# Nanobody variants against a bacterial antibiotic biosynthesis monooxygenase

The target, antibiotic biosynthesis monooxygenase: MSSETPHISIKITMKAVSGKEEELSDLLSGAAKLVAATEPATLFWYATRIGTDTFTINDGFKDQSGVDAHFNGQVAAALKAKAGELVVGGWEHGVLPNVEQAAILSSI

The starting nanobody, numbered sequentially along its chain: QLQLVESGGGLVQAGGSMRLSCAASGTGPPKAMGWHRQAPGKQRELVAKIMFGKTDYDDSVKGRFTISRDNTKNTVYLQMNSLKVEDTAVYYCAAKTNGRKDWDYWGQGTQVTVSS

The two are predicted to dock like this:
């Protein structure tokens, strides 16, 4: 199996604390370079913004080991460190419960 | 529909060891898996969980039990060492899927009996 074929996706949906929307936007906008530099097992990664205060992270991995490495990586650490300030519910109630892990049925 | 099947339970003497296995099959890998137990007359309690490679344990089993996950087989294990009579219970494998704060899939349970 090619190490470049994604089979697992992660989607995280987060609501910014009122007044912190631009700070969360800035954090997520800067994260892609760090993923590219430090996470060879993350096959794709992108963040989106929905309306004023809702943000998503979307990424793909070959297998569960890549997912585990991502959640123990520098981008996850940076988000965890800031989540109490920036995300409604913080890490435990606003990030982790909103993580969706799914099998990827197809990709190009 | 995720299905969870436990195996490995049985009778063991105090001080002994036992390994439980839980195979998950069905749609997509769950984001978390764990073990709960229920002793006679008690409520079901979380024993150990693993999510994204991170483990967490009930205080009563720390240092004695180890949870692990085989990512290639979508199987979770509970290695139980230095077993005590109070570890006697039905052990249930459980999984959390997307969008849920509570465990939403459960196995049938496997009996672990620790004799003195």
């Amino acid at each position: 199996m090619s190490s470049e074929t994604p089979h697992i996706s992660i989607k995280i949906t987060m609501k910014a604390v009122s007044g912190k929307e631009e700070e969360l936007s800035d954090l997520l906008s800067g994260a892609a370079k760090l993923v590219a530099a430090t996470e060879p097992a993350t096959l794709f990664w992108y963040a989106t913004r929905i309306g004023t205060d809702t943000f998503t992270i979307n990424d793909g991995f070959k297998d569960q080991s890549g997912v585990d490495a991502h959640f123990n990586g520098q981008v996850a650490a940076a988000l965890k460190a800031k989540a109490g300030e920036l995300v409604v519910g913080g890490w435990e109630h606003g990030v982790l419960p909103n993580v969706e892990q799914a099998a990827i049925l197809s990709s190009i | 529909q995720l299905q969870l099947v436990e195996s490995g339970g049985g009778l063991v003497q105090a001080g002994g060891s036992m390994r439980l296995s839980c195979a998950a099959s069905g749609t997509g890998p769950p984001k978390a898996m764990g073990w709960h137990r229920q002793a006679p007359g008690k409520q079901r309690e979380l024993v150990a969980k693993i999510m994204f490679g991170k483990t967490d344990y009930d205080d009563s089993v720390k240092g004695r039990f180890t949870i692990s996950r085989d990512n290639t087989k979508n199987t979770v294990y509970l290695q139980m060492n230095s077993l005590k009579v109070e570890d006697t219970a039905v052990y249930y494998c459980a999984a959390k899927t997307n969008g849920r704060k509570d465990w939403d899939y459960w196995g049938q349970g496997t009996q672990v009996t620790v004799s003195s």

Every structure and binding effect described here was computed, not measured.

## Step 1: Lys31 to Ile and Phe52 to Lys

Consider Lys31 to Ile with Phe52 to Lys, which greatly worsened predicted binding relative to the starting design, our baseline. In CDR1, Lys31 had hydrogen-bonded to the target backbone at Leu96, Pro97 and Val99. In CDR2, Phe52 had rested against the target's Val67, Phe71 and Val99. The variant could not be placed reliably. A charge in that hydrophobic patch was a plausible cause, but the pair did not separate the two effects.

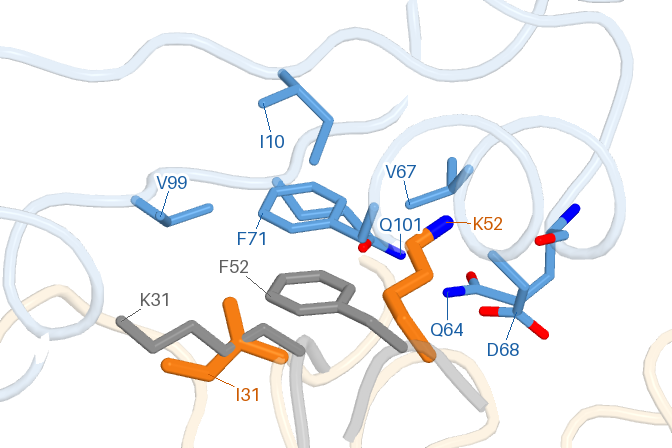
Lys31 to Ile and Phe52 to Lys laid onto the baseline pose, with old side chains gray, new ones orange, and target residues including Val67, Phe71 and Val99 blue. Here and below, any dashes link polar atoms that lie close in one sampled model; some don't hold up in repeat predictions, and the text doesn't count them.

## Step 2: Lys31 to Tyr and Asn98 to His

Once Lys31 to Tyr and Asn98 to His were in the sequence, predicted affinity was much higher, and this became the baseline. Tyr31 traded lysine's hydrogen bonds for packing against the target's Val99 and Gln101. In CDR3, His98 stayed against target Glu100 but lacked asparagine's bond to the Gln101 backbone.

The binder's Thr97 and Gly99 now paired main chain to main chain with target Gln101 and Val99, respectively. That strand-like pairing may have outweighed the contacts lost by Met51 with target Leu96 and by Phe52 with target Val99. Neither mutation could be credited alone.

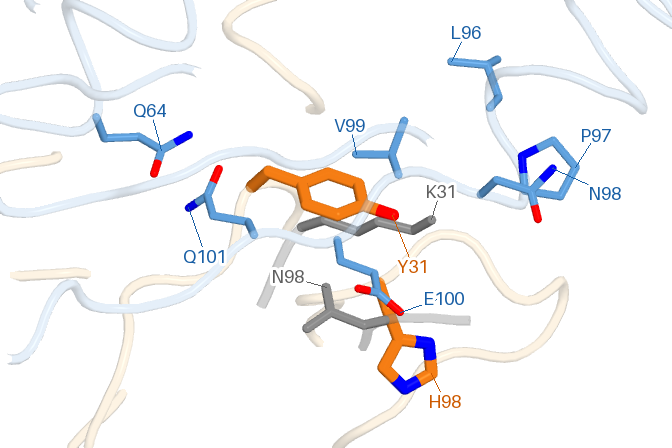
Lys31 to Tyr and Asn98 to His beside the target stretch from Leu96 to Gln101.

## Step 3: Phe52 to Lys

The next entry, Phe52 to Lys alone, was a large predicted regression from the baseline. Phe52 had laid its ring on Val67 and Phe71 of a target helix, with its backbone bonded to Asn72. Lysine gave no dependable pose, probably because a flexible, charged chain was a poor cover for that nonpolar surface.

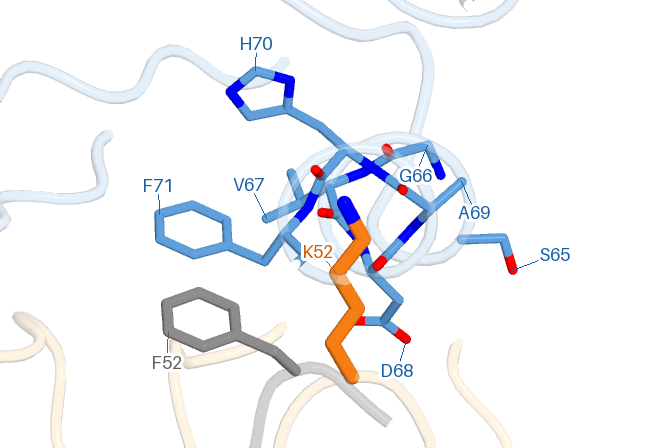
Phe52 to Lys laid onto the baseline pose, near target Val67, Asp68 and Phe71.

## Step 4: Phe52 to Ile and His98 to Tyr

The binder bearing Phe52 to Ile and His98 to Tyr was predicted to engage the target far less tightly than the baseline. Isoleucine removed the ring that had met target Val67 and Phe71, while tyrosine enlarged the one beside target Glu100. Without a trustworthy model of the complex, I could not say which mattered more.

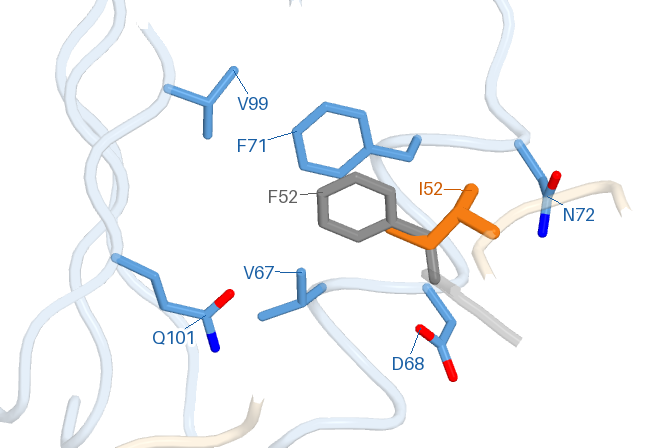
Phe52 to Ile with target Val67, Phe71 and Asn72.

## Step 5: Tyr31 to Asn and Thr97 to Leu

For Tyr31 to Asn with Thr97 to Leu, the computed verdict was strongly detrimental, and the binder's placement became uncertain. A small, polar asparagine seemed unlikely to replace tyrosine's packing against target Val99 and Gln101. Thr97 had bonded to Gln101 through its backbone, which leucine could in principle also do.

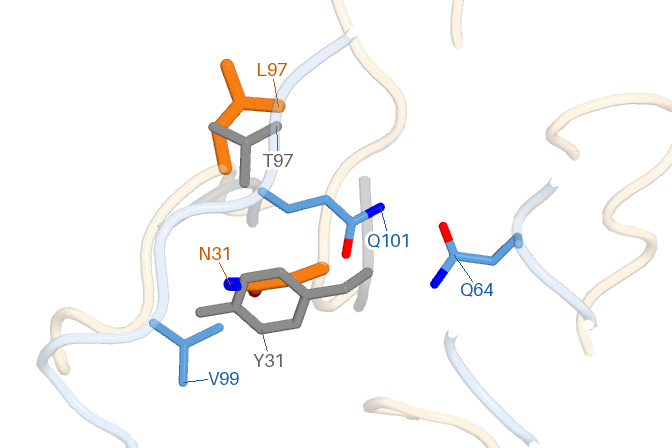
Tyr31 to Asn and Thr97 to Leu near target Gln64, Val99 and Gln101.

## Step 6: Gly53 to Arg

Take Gly53 to Arg, which sharply worsened predicted binding. The glycine had only grazed target Asp68. One might have expected arginine to form a salt bridge there, but no convincing complex emerged. I suspected too little room, or a CDR2 turn that needed glycine's backbone freedom.

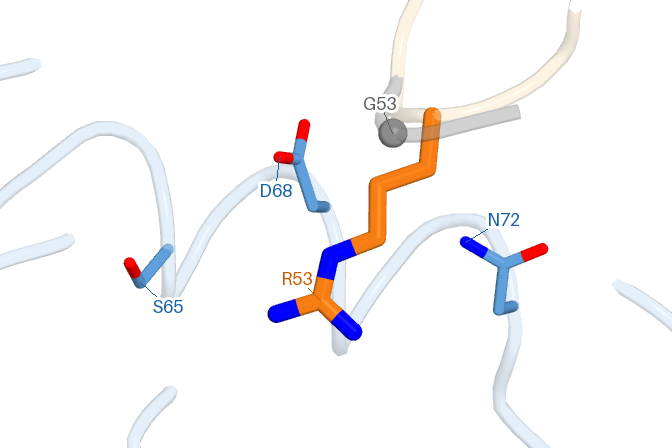
Gly53 to Arg beside target Ser65, Asp68 and Asn72.

## Step 7: Phe52 to Val and Gly99 to Leu

With Phe52 to Val and Gly99 to Leu in place, modelled affinity was far lower, and the pose was unresolved. Valine offered less surface to target Val67 and Phe71, and leucine added bulk where Gly99 had bonded to the backbone of target Val99. Either could have been responsible.

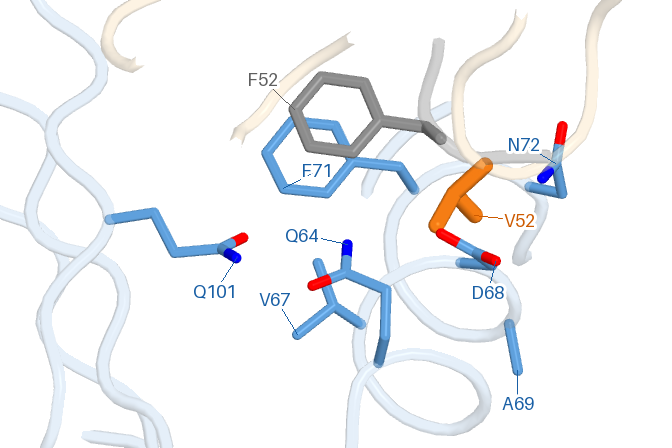
Phe52 to Val laid onto the baseline pose, near target Val67, Phe71 and Asn72.

## Step 8: Tyr31 to Asn and Gly99 to Ile

Tyr31 to Asn with Gly99 to Ile went down as a large predicted regression, with no reliable binding geometry. Both binder positions had met target Val99, one through its ring and the other through its backbone. Lost packing and a branched side chain crowding the strand were both reasonable explanations.

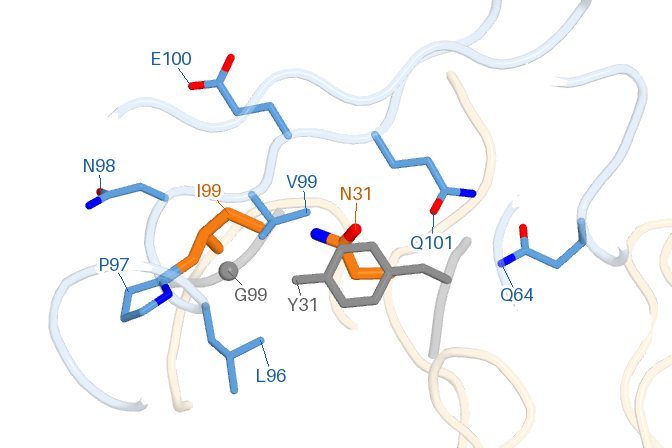
Tyr31 to Asn and Gly99 to Ile along target Leu96 to Gln101.

## Step 9: Tyr31 to Leu

The binder carrying Tyr31 to Leu was predicted to hold the target much more tightly, and it became the baseline. Leu31 kept the contact with target Gln101 and gave up Val99. Elsewhere, Phe52 reached target Leu96 and Arg100 settled against target Pro97, while Lys54 left target Asn72 and lay near Lys80, a potentially repulsive neighbor on the target. My reading was that a smaller nonpolar side chain let the surrounding loops seat better.

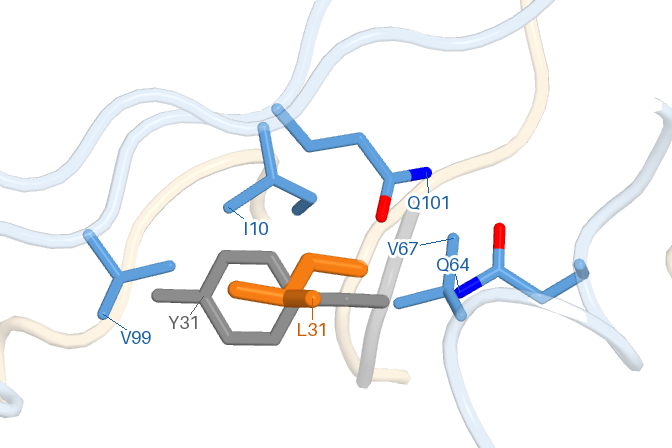
Tyr31 to Leu among target Ile10, Val67, Val99 and Gln101.

## Step 10: Pro30 to Gln

The prediction for Pro30 to Gln came back strongly detrimental. Both residues merely brushed target Gln64 and Gln101, so direct contact explained little. Pro29 gained contact with Gln64, but framework Asn71 lost its hydrogen bond to target Ser65. Proline's restricted backbone may have been holding CDR1 in a useful shape.

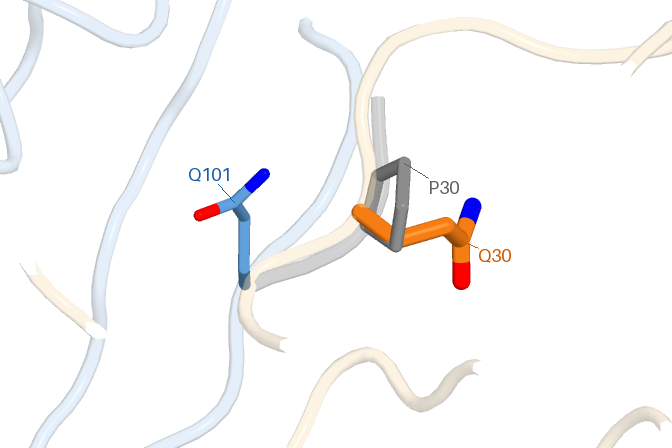
Pro30 to Gln beside target Gln101.

## Step 11: Pro29 to Val

Consider Pro29 to Val, which left predicted binding about the same and was not kept. Valine preserved the packing against target Ile8 and the backbone hydrogen bond to Gln101, and also touched Gln64. A compact nonpolar substitute apparently sufficed, though the added contact brought no clear benefit.

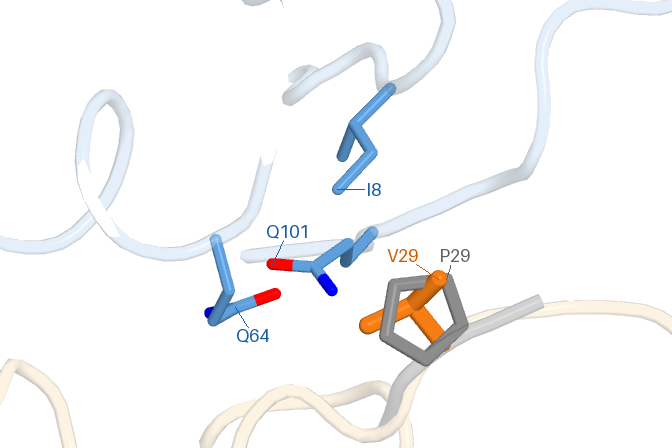
Pro29 to Val with target Ile8, Gln64 and Gln101.

## Step 12: Gly28 to Glu and Pro29 to Gln

Once Gly28 to Glu and Pro29 to Gln were introduced, expected affinity was lower. Glu28 lost glycine's faint contact with target Ala103, while Gln29 retained the interactions with Ile8 and Gln101. These small differences hardly explained the decline. Altered loop shape or a polar amide beside Ile8 could have contributed.

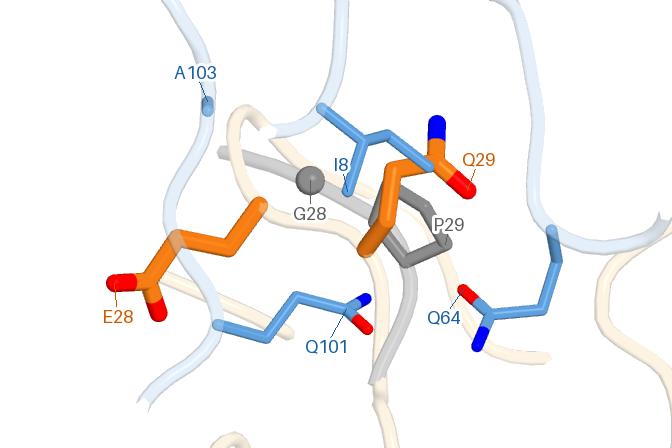
Gly28 to Glu and Pro29 to Gln near target Ile8, Gln101 and Ala103.

## Step 13: Gly28 to Leu and Gly53 to Pro

The entry for Gly28 to Leu with Gly53 to Pro was a steep predicted drop from the baseline. Leu28 found no lasting partner, Pro53 pressed against target Asp68, and CDR1 gained contacts along target Gln101 to Ala103. However, the hydrogen bonds from Phe52 to target Asn72 and from Asn71 to target Ser65 disappeared. Proline may have distorted CDR2 against the helix, although its effect was not isolated.

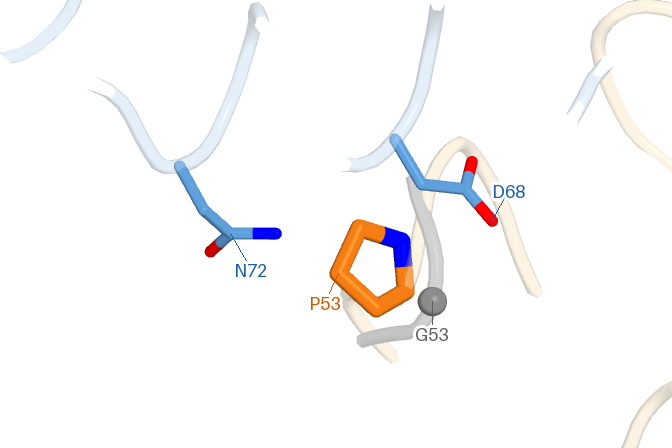
Gly53 to Pro beside target Asp68 and Asn72.

## Step 14: Pro29 to Leu and Phe52 to Val

The binder with Pro29 to Leu and Phe52 to Val engaged the target far less tightly in the model. Leu29 reproduced proline's contacts. Val52 still met target Phe71 and Asn72 but no longer reached Val67 or Leu96, and Asn71 lost its bond to target Ser65. I leaned toward the missing ring as the cause, with a new contact between Leu31 and target Val99 failing to compensate.

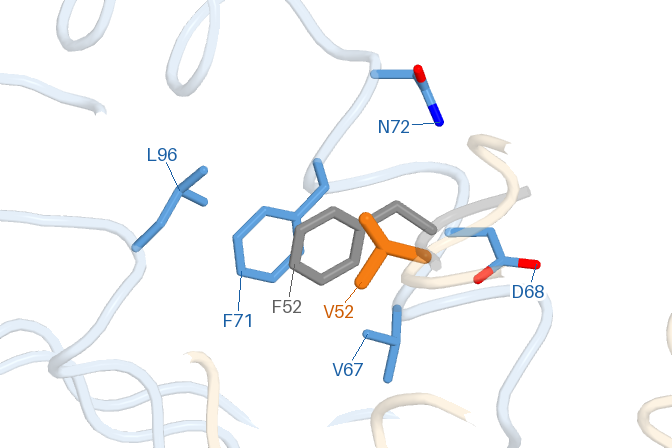
Phe52 to Val with target Val67, Phe71 and Leu96.

## Step 15: Phe52 to Ile and Lys54 to Leu

On Phe52 to Ile with Lys54 to Leu, the computed verdict was heavily unfavorable. Ile52 retained only target Phe71, losing Val67, Leu96 and the backbone bond to Asn72. Leu54 removed the positive charge near target Lys80 but made no stable contact. Any electrostatic relief seemed too small to offset the losses.

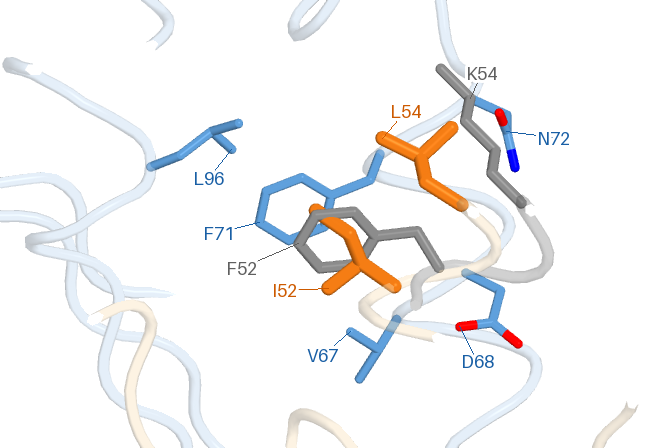
Phe52 to Ile and Lys54 to Leu near target Val67, Phe71, Asn72 and Leu96.

## Step 16: Thr97 to Leu

Now take Thr97 to Leu, which left predicted binding essentially alone, so the baseline stood. The main-chain hydrogen bond to target Gln101 survived the change of side chain. This pointed toward Tyr31 to Asn as the trouble in step 5, though the baseline had since changed.

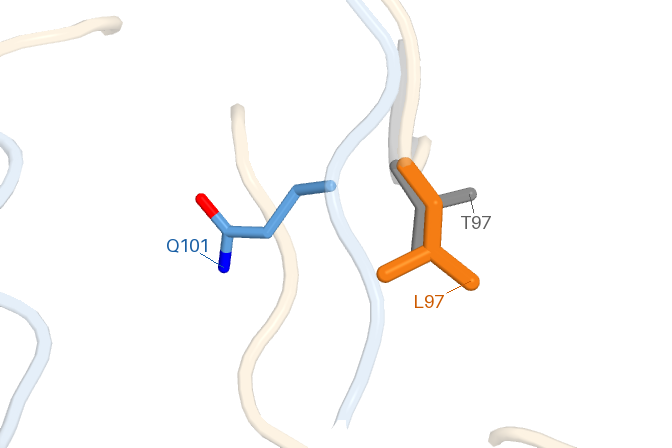
Thr97 to Leu beside target Gln101.

## Step 17: Pro29 to Val and Gly99 to Ser

With Pro29 to Val and Gly99 to Ser in the sequence, predicted affinity was much lower. Val29 kept proline's contacts and had been neutral alone, which implicated the serine. Ser99 maintained the pairing with target Val99 and added a bond to the Leu96 backbone, and Gly53 and Arg100 also gained hydrogen bonds. Yet Phe52 lost contact with target Leu96. The new bonds may not have repaid the cost of shedding water and disturbing that packing.

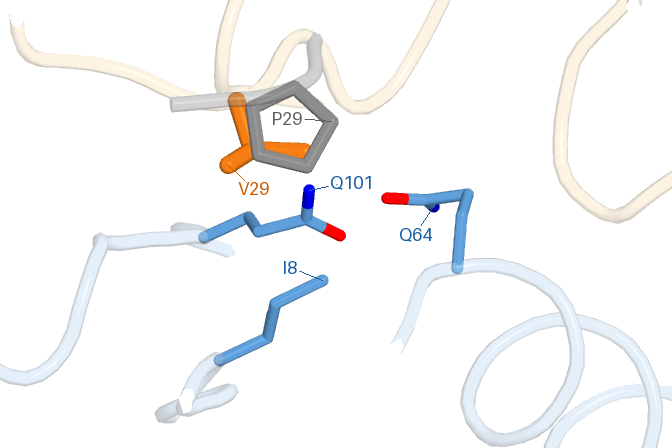
Pro29 to Val near target Ile8, Gln64 and Gln101.

## Step 18: Thr27 to Ser and Pro30 to Leu

Thr27 to Ser with Pro30 to Leu registered as a large predicted regression. Ser27 lost a marginal contact with target Ala103, and Leu30, like proline, only skimmed Gln64 and Gln101. In the framework, Arg69 came away from target Gln64 and Asn71 from target Ser65. The resemblance to step 10 suggested a structural role for Pro30.

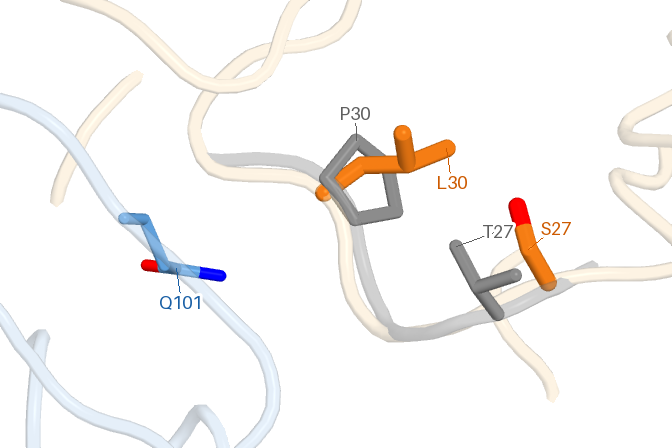
Thr27 to Ser and Pro30 to Leu with target Gln101.

## Step 19: Thr97 to Ser

For Thr97 to Ser, the predicted effect was inconsequential, and threonine stayed. Serine made the same backbone hydrogen bond to target Gln101 as threonine and leucine, consistent with a position that contributed mainly through its main chain.

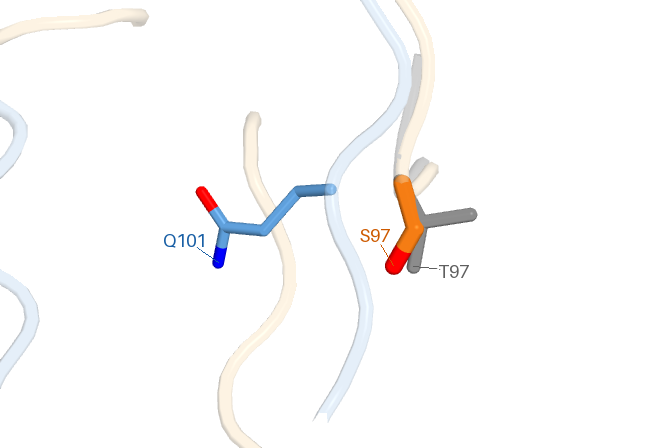
Thr97 to Ser beside target Gln101.

## The resulting design: Lys31 to Leu and Asn98 to His

The best design was the step 9 variant, predicted to bind far better than the start: QLQLVESGGGLVQAGGSMRLSCAASGTGPPLAMGWHRQAPGKQRELVAKIMFGKTDYDDSVKGRFTISRDNTKNTVYLQMNSLKVEDTAVYYCAAKTHGRKDWDYWGQGTQVTVSS

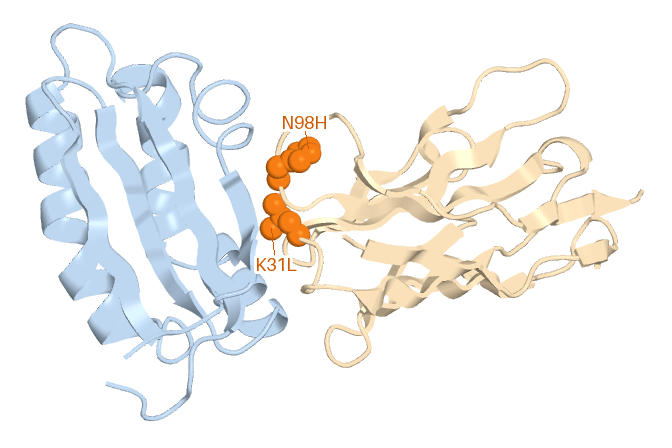
The whole final complex, with the target pale blue, the binder pale orange, and the changed side chains, Leu31 and His98, as orange spheres.

In this confidently modelled interface, the predictions favored phenylalanine at binder position 52, spanning the target's Val67, Phe71 and Leu96. At position 31 they favored leucine over tyrosine against target Gln101, and at position 29 either proline or valine against target Ile8.

They also favored backbone pairing between CDR3 and the target's Val99 and Gln101, with glycine at binder position 99 and threonine, serine or leucine at 97. His98 was carried along, but its own contribution was never isolated. Among the supporting residues, none of them varied, Met51 met target Leu96, Arg100 formed a salt bridge with target Glu100, and Arg69 and Asn71 lay against target Gln64. Asn71 also bonded to target Ser65 and Asp68, and several poorly ranked variants lost the Ser65 bond.

The predictions argued against lysine or smaller aliphatic residues at position 52 and, less directly, against asparagine at 31 or any of the side chains tried at 99. They also favored keeping Pro30 and Gly53, which made little contact with the target but probably shaped the loops that did.